Q: How does a binder grip a surface where greasy side chains lie right beside charged ones? It has to cover the former without stranding the latter away from water. That is the problem at this site on bacterial small ribosomal subunit protein uS5, and the binder is a nanobody.

Target sequence: MSAINPSELDLQEETVIKINRTAKVTSRGKRFRFSALVAIGDAKGHIGIGLGKSNEVISAIQKGKDIARRNIVKIPVINGTVPHKIIGKHGASRVIIKPASPGTGIIAGGGVRAVMEQVGIHNVLTKRYGSKNSSNMVFATLNGLLNLKDAVAIANKRGIRIGEVFS

Starting nanobody: QVQLAESGGGLVQPGGSLRLSCSASGGKSRIYAMGWYRQAPGKQRELVASIAMVGEPITNYADSVKGRFTISRDNVEKRVYLEMNNLKPEDTAVYYCNALSSSGNYWGQGTQVTVSS

Predicted structure:
């Protein structure tokens, strides 16, 4: 799968999901490091996630934006939802992602919601387990989405019509 | 387009105090962080202090100003303040407001701070 060129996409305004500060103790005292978790997408199946790190808050955000743009992937979104149930994992965090019918909305908290909005999933049921750390939850969500199979593949495997995949 | 307006600079004696203010206007872009940079003649622009404008008001300070300067924010007015105490001659510089938004990185025109007897 070739790298996706972000310049060819109609990307939305990014979402800065979380900014964290961590202390690093050195021989000369405390130093702070900053991280910024950023999501960007086109609401048409493309999503990028970036975790920028820097000694400065503004630089961490800029790095997160750049990383997210460089790491955009395509997700098989169909009819505003996912084609099947999947579990995404990252570290001690798990996110269950299930298809939902039109009108359900995004049933997700925090960073998981931001990912769904950016990728263009409008109807979905999610549940979070384990560590509720924002970074882990977002990457768990992305890992789940990356393992989705499209509706054509599911229909062929089950011998059913594409429309029946979601019923 | 975001426009930044600084105020509060001036001339002060060593050991004195000043309060800088910066407001953001004119844009509908989300502002993620604001801060202050300074530039003395012949030197590169350096960070003084910054603060996150989304979520928790996470701050960062240059080592040279820790304990003397305090940055704070007003998210409703899209404004930041820099309280500068115990000012020293080496704090003399043009102080620039900076804002990082979804549409770009914006700078104010600068306000002069001079610390001299």
């Amino acid at each position: 799968m070739s790298a996706i060129n972000p310049s060819e996409l109609d990307l939305q305004e990014e979402t800065v999901i979380k900014i964290n500060r961590t202390a690093k103790v050195t021989s000369r005292g405390k130093r702070f490091r900053f991280s910024a978790l950023v999501a960007i997408g086109d609401a048409k199946g493309h999503i990028g996630i970036g975790l920028g790190k820097s000694n400065e808050v503004i630089s961490a955000i800029q790095k997160g934006k750049d990383i997210a743009r460089r790491n955009i992937v395509k997700i098989p979104v169909i009819n505003g939802t996912v084609p099947h149930k999947i579990i995404g994992k990252h570290g001690a965090s798990r996110v269950i992602i299930k298809p939902a019918s039109p009108g359900t909305g995004i049933i997700a908290g925090g960073g998981v919601r931001a990912v769904m909005e950016q990728v263009g999933i409008h109807n979905v049921l999610t549940k979070r387990y384990g560590s509720k750390n924002s970074s882990n939850m977002v990457f768990a969500t992305l890992n789940g989405l990356l393992n989705l199979k499209d509706a054509v593949a599911i229909a062929n495997k089950r011998g059913i019509r594409i429309g029946e995949v979601f019923s | 387009q975001v426009q930044l307006a600084e105020s509060g600079g001036g001339l002060v004696q060593p050991g004195g105090s000043l309060r800088l203010s910066c407001s953001a206007s004119g844009g509908k872009s989300r502002i993620y962080a604001m801060g202050w940079y300074r530039q003395a003649p012949g030197k590169q622009r350096e960070l003084v202090a910054s603060i996150a404008m989304v979520g928790e008001p996470i701050t960062n300070y240059a080592d040279s100003v820790k304990g003397r300067f305090t940055i704070s924010r007003d998210n409703v007015e899209k404004r930041v303040y820099l309280e500068m105490n115990n000012l020293k001659p080496e704090d003399t510089a043009v102080y620039y407001c900076n804002a990082l938004s979804s549409s770009g990185n914006y700078w104010g025109q600068g306000t002069q701070v001079t610390v001299s007897s």

A: The site spans a helix, strands and loops, mixing isoleucine, valine and phenylalanine with glutamate and other polar residues. All structures and binding changes here are computed predictions, not measurements. Residues are numbered sequentially along each chain, not by an antibody scheme.

Q: Could you tell me whether S50T, in the binder's CDR2, improves affinity?

A: The starting design has no reliable pose, so Ser50 has no assignable partners. No, predicted affinity drops. Threonine adds a methyl group and keeps a hydroxyl, but the pose stays uncertain, leaving no contacts to explain the drop.

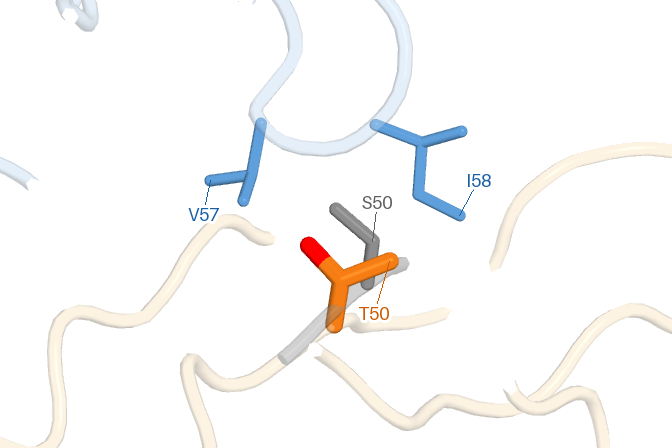
S50T near target Val57 and Ile58, with the old side chain gray, the new one orange and target residues blue. Each close-up shows one of several predicted models, with close polar atoms joined by dashes; a bond that most other predictions lack is treated as absent in the text.

Q: Would L100A, in CDR3, be preferred over the starting design?

A: Leu100's partners are likewise unknown. No, the starting design is predicted to bind better. The variant cannot be placed reliably either, though losing most of a hydrophobic side chain is a plausible cost.

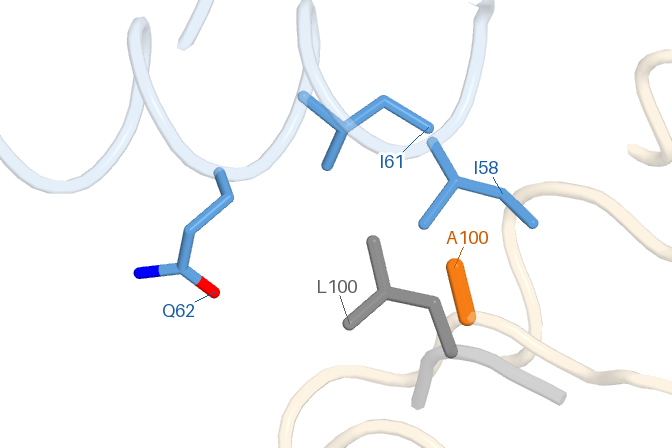
L100A with target Ile58, Ile61 and Gln62.

Q: Are S50K and A52L together expected to increase affinity?

A: Neither CDR2 residue has defined contacts beforehand. No, a decrease is expected. The pose remains unsettled, and the added charge cannot be separated from the added bulk.

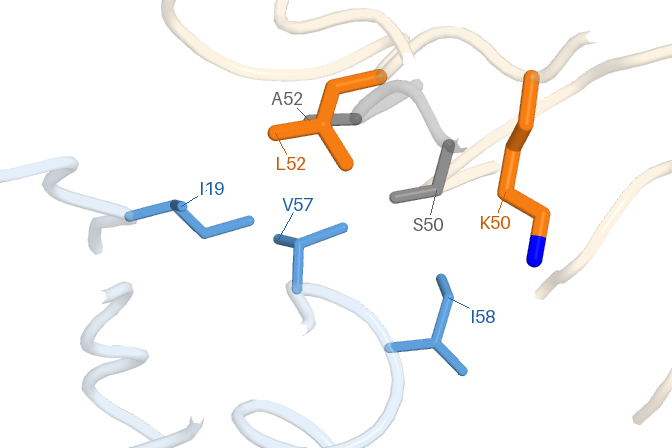
S50K and A52L with target Ile19, Val57 and Ile58.

Q: Suppose I skip the design combining L100T and S102H. Would I miss a better binder?

A: Both sit in CDR3, still without assignable partners. No, predicted binding declines. No trustworthy pose emerges, and this design alone cannot show which edit is responsible.

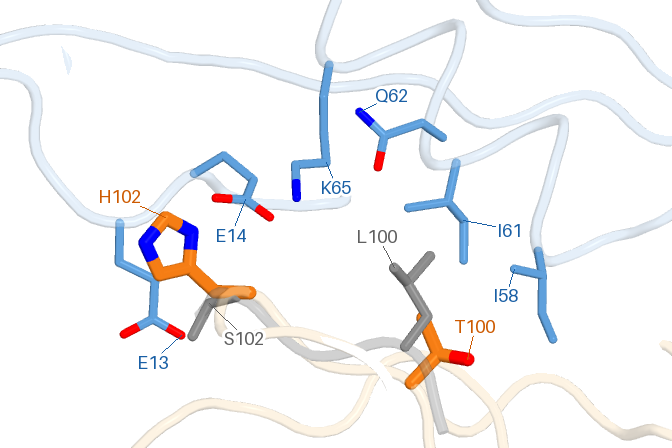
L100T and S102H with target Glu13, Glu14, Ile58, Ile61, Gln62 and Lys65.

Q: Could S102H alone boost binding?

A: Ser102 has no defined contacts in the starting design. Yes, binding is predicted to rise, making this the best design so far. A credible pose appears, with His102 resting against target Glu13 and Glu14, hydrogen-bonding to Glu14 and making a backbone hydrogen bond with Lys65. Its polar ring plausibly suits that acidic loop. The comparison also points to L100T as the liability in the preceding pair.

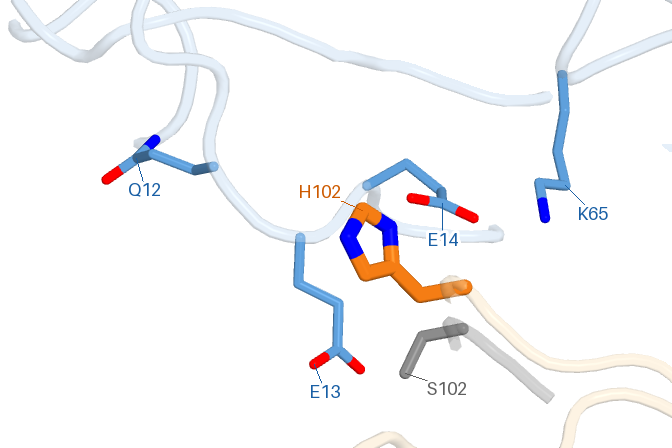
S102H with target Gln12, Glu13, Glu14 and Lys65.

Q: With His102 carried forward, can you tell me whether S50F improves affinity?

A: Ser50 lies against target Ile58 on the helix. No, predicted affinity drops sharply, and the pose becomes unreliable. A rigid aromatic ring may not fit there, even beside a hydrophobic partner.

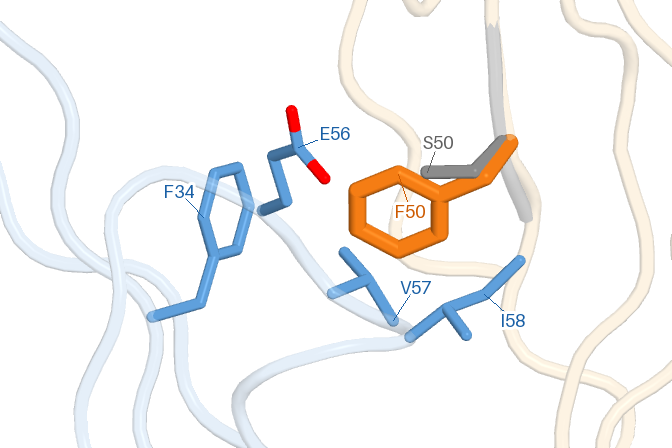
S50F laid onto the earlier design's pose, with target Phe34, Glu56, Val57 and Ile58.

Q: Would a design with N98F and L100V in CDR3 be preferred over the best so far?

A: Asn98 grazes target Ile58, while Leu100 covers target Ile58, Ile61 and Gln62. No, the best design so far is predicted to bind far better. The variant has no dependable pose. Valine may fall short of the helix, or phenylalanine may crowd it; the pair leaves that open.

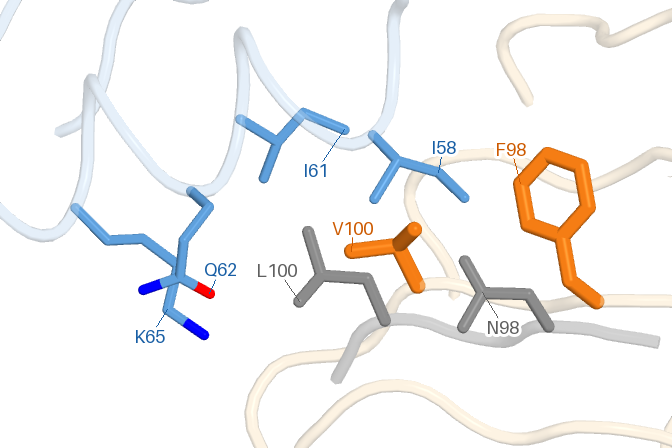
N98F and L100V with target Ile58, Ile61, Gln62 and Lys65.

Q: Is Y32K, in CDR1, expected to increase affinity?

A: Tyr32 hydrogen-bonds to the side chain and backbone of target Glu14, and leans on Glu14, Val16 and Ile61. Yes, an increase is expected, and Lys32 is carried forward. It keeps that packing and the backbone bond, trading the side-chain bond for a salt bridge with target Glu13. Matching the loop's negative charge seems to outweigh losses nearby: binder Ser101's backbone bond with target Lys65, and His102's packing against Glu14.

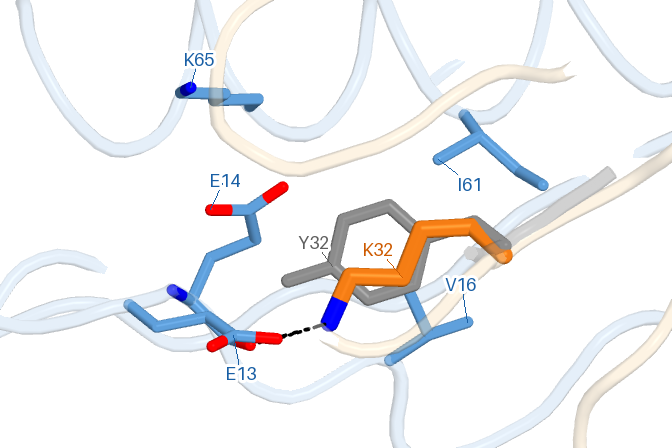
Y32K with target Glu13, Glu14, Val16, Ile61 and Lys65.

Q: If I pass over A52Y, would I miss a better binder?

A: Ala52, in CDR2, only brushes target Ile19 and Val57. No, predicted binding declines steeply, and the binder can no longer be placed with confidence. Light contact from alanine need not mean spare room, and tyrosine is probably too large.

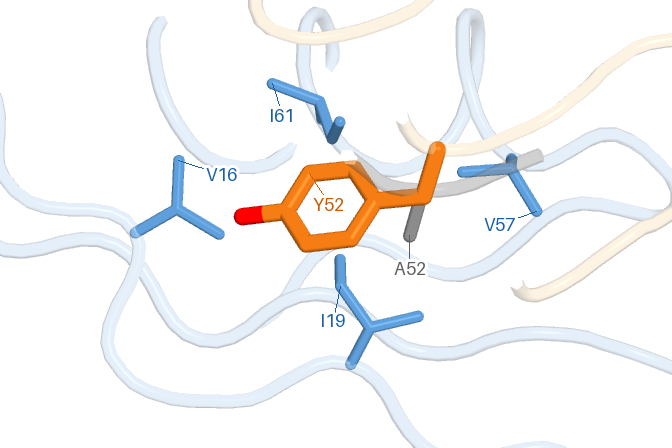
A52Y with target Val16, Ile19, Val57 and Ile61.

Q: Could R30K, in CDR1, strengthen binding?

A: Arg30 makes a backbone hydrogen bond with target Glu13. No, predicted binding stays about level, so arginine remains. Lysine keeps both that bond and the positive charge, which may be why the swap matters so little.

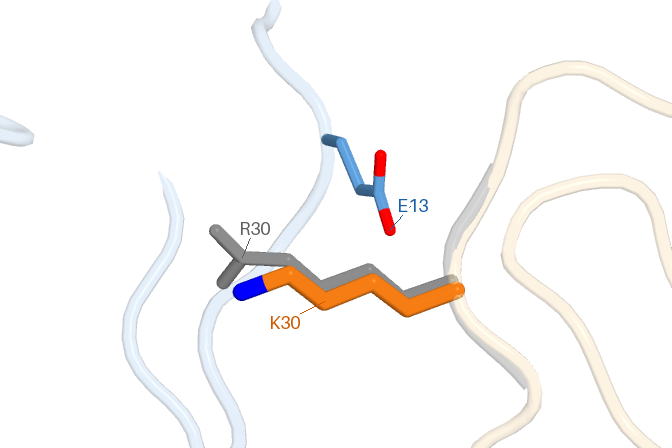
R30K with target Glu13.

Q: I'd like to know whether S29N together with V54W improves affinity.

A: Ser29, in CDR1, just reaches target Glu13, and Val54, in CDR2, sits against target Val16. No, predicted affinity drops greatly, with no reliable pose left. Tryptophan could overcrowd the contact with the strand, but S29N cannot be cleared of blame.

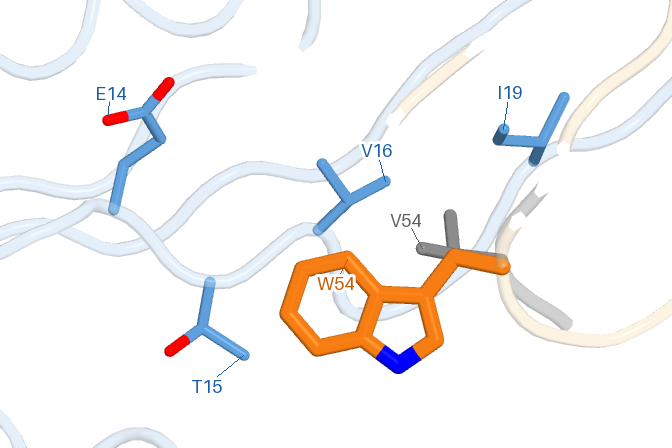
V54W with target Glu14, Thr15, Val16 and Ile19.

Q: Would K32R be preferred over the best design so far?

A: Lys32 pairs with target Glu13, bonds to Glu14's backbone and lies along Glu14, Val16 and Ile61. No, the lysine design is predicted to bind far better. Arginine keeps those interactions, adding a salt bridge with Glu14 and packing against Glu13, so the contacts do not explain the result. Positive charge alone is evidently not enough.

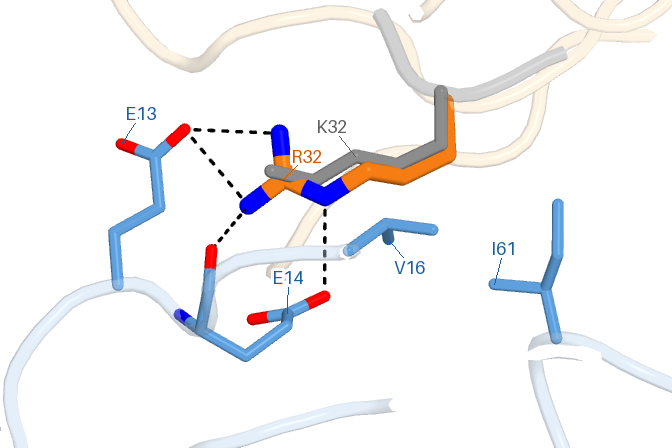
K32R with target Glu13, Glu14, Val16 and Ile61.

Q: Is K32N expected to raise affinity?

A: It replaces the same lysine, with its salt bridge to target Glu13 and bond to Glu14's backbone. No, a decrease is expected. Asn32 loses both, though it hydrogen-bonds to Glu14 and still meets Val16 and Ile61. Binder Arg30 takes over the lost interactions, and His102 again rests on Glu14, but this apparently falls short of what lysine's reach and charge provide.

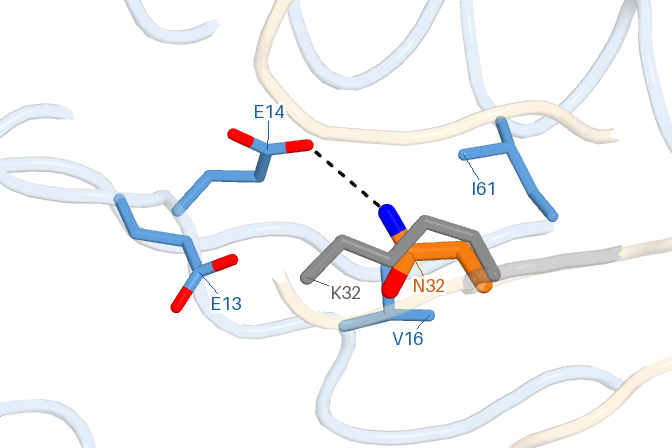
K32N with target Glu13, Glu14, Val16 and Ile61.

Q: Would leaving out L100N mean missing a better binder?

A: Leu100 spans target Ile58, Ile61 and Gln62. No, predicted binding declines heavily. Of those partners, asparagine retains only Ile58. Although close to leucine in size, its amide is probably a poor cover for the greasy helix face. That fits the losses in the designs carrying alanine, threonine or valine here.

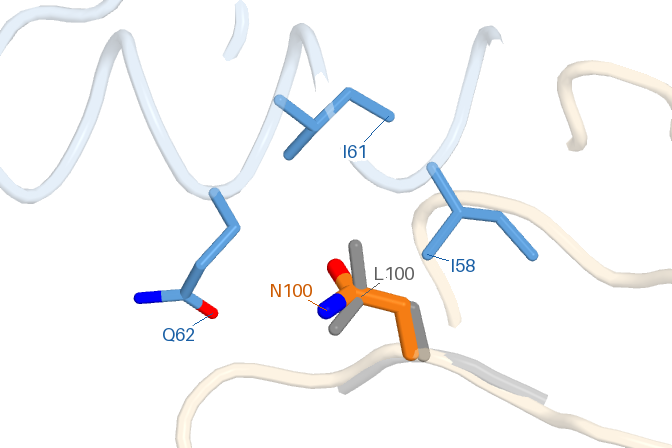
L100N with target Ile58, Ile61 and Gln62.

Q: Could N105Q, in CDR3, boost binding?

A: Asn105 only skims target Ile58 and Gln62. Yes, a boost is predicted, and Gln105 joins the best design so far. It settles against target Ile58, probably because the extra methylene group closes a small gap while keeping the same amide chemistry.

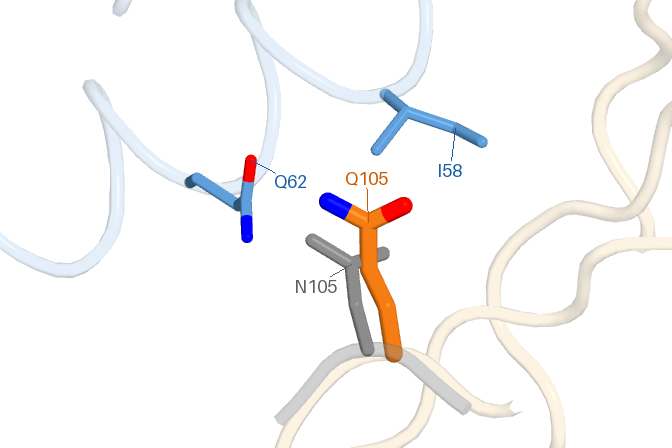
N105Q with target Ile58 and Gln62.

Q: Can you say whether S50Q with S101D improves affinity?

A: Ser50 now has only glancing contact with target Val57, and Ser101, in CDR3, has no consistent partner. Yes, predicted affinity improves, and both edits are kept. Gln50 hydrogen-bonds to the backbone of target Val57 and nestles against Val57 and Ile58, while Asp101 merely grazes Glu14. A flexible, neutral amide may fit position 50 better than threonine, lysine or phenylalanine, but neither edit appears alone, so the credit stays with the pair.

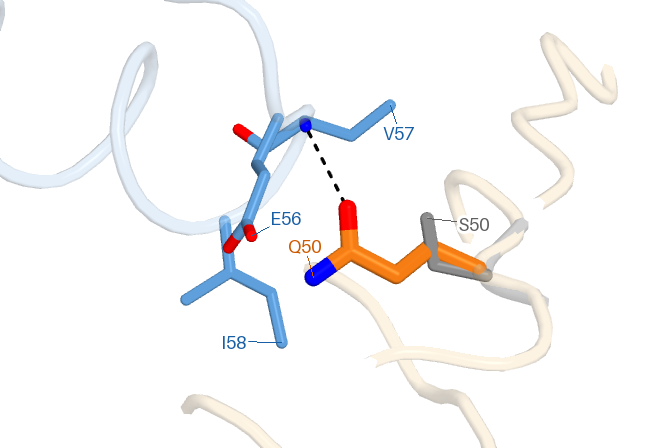
S50Q with target Glu56, Val57 and Ile58.

Q: Would K32Y with H102S, restoring those starting residues, be preferred over the best design so far?

A: Lys32 holds target Glu13 by a salt bridge and bonds to Glu14's backbone. His102 rests on Glu13, hydrogen-bonds to Glu14 and makes a backbone bond with Lys65. No, the best design so far is predicted to bind better. Tyr32 recovers its earlier contacts but lacks the salt bridge, while Ser102 makes the same kinds of contact as histidine. Elsewhere, binder Gln50 loses its packing against target Val57, and Gln105 loses a hydrogen bond it had acquired with target Gln62. The missing charge pair is a plausible cause, though the edits are not separated here.

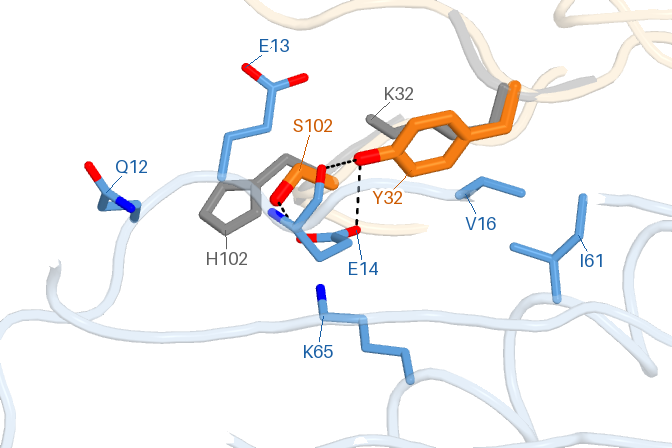
K32Y and H102S with target Gln12, Glu13, Glu14, Val16, Ile61 and Lys65.

Q: Which design is best overall?

A: The one carrying Y32K, S50Q, S101D, S102H and N105Q. It is predicted to bind far better than the start, and its interface is modelled with confidence.

Final sequence: QVQLAESGGGLVQPGGSLRLSCSASGGKSRIKAMGWYRQAPGKQRELVAQIAMVGEPITNYADSVKGRFTISRDNVEKRVYLEMNNLKPEDTAVYYCNALDHSGQYWGQGTQVTVSS

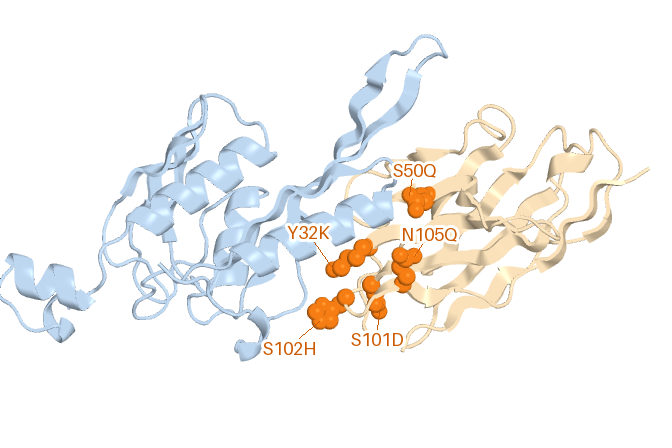
The whole final complex, with the target pale blue, the binder pale orange and side chains that differ from the start as orange spheres.

Q: So what does this target want from a binder?

A: The predictions favor a closely fitted cover over the helix around target Ile58 and Ile61. Binder Leu100 supplies hydrophobic bulk, helped by Ala33. Glutamines at binder positions 50 and 105 lie against target Ile58 while hydrogen-bonding to Val57's backbone and to Gln62, respectively.

At the acidic loop of target Glu13 and Glu14, they favor lysine at binder position 32 for a salt bridge, and histidine at 102 for packing and hydrogen bonding.

Unchanged residues complete the modelled interface. Binder Val54 meets target Val16, and the binder's own Ile58 covers target Ile19 and Phe34. Binder Thr59 makes a backbone bond with target Arg21. From the framework, Tyr37 and Leu47 engage target Glu56, and Asn60 engages target Phe34 and Asn55.

The predictions argue against smaller or polar residues at binder position 100, aromatic rings at 50 or 52, threonine at 50, and arginine or asparagine in place of Lys32. Bulky rings at 54 and 98 are suspect too, although each appears only alongside another edit.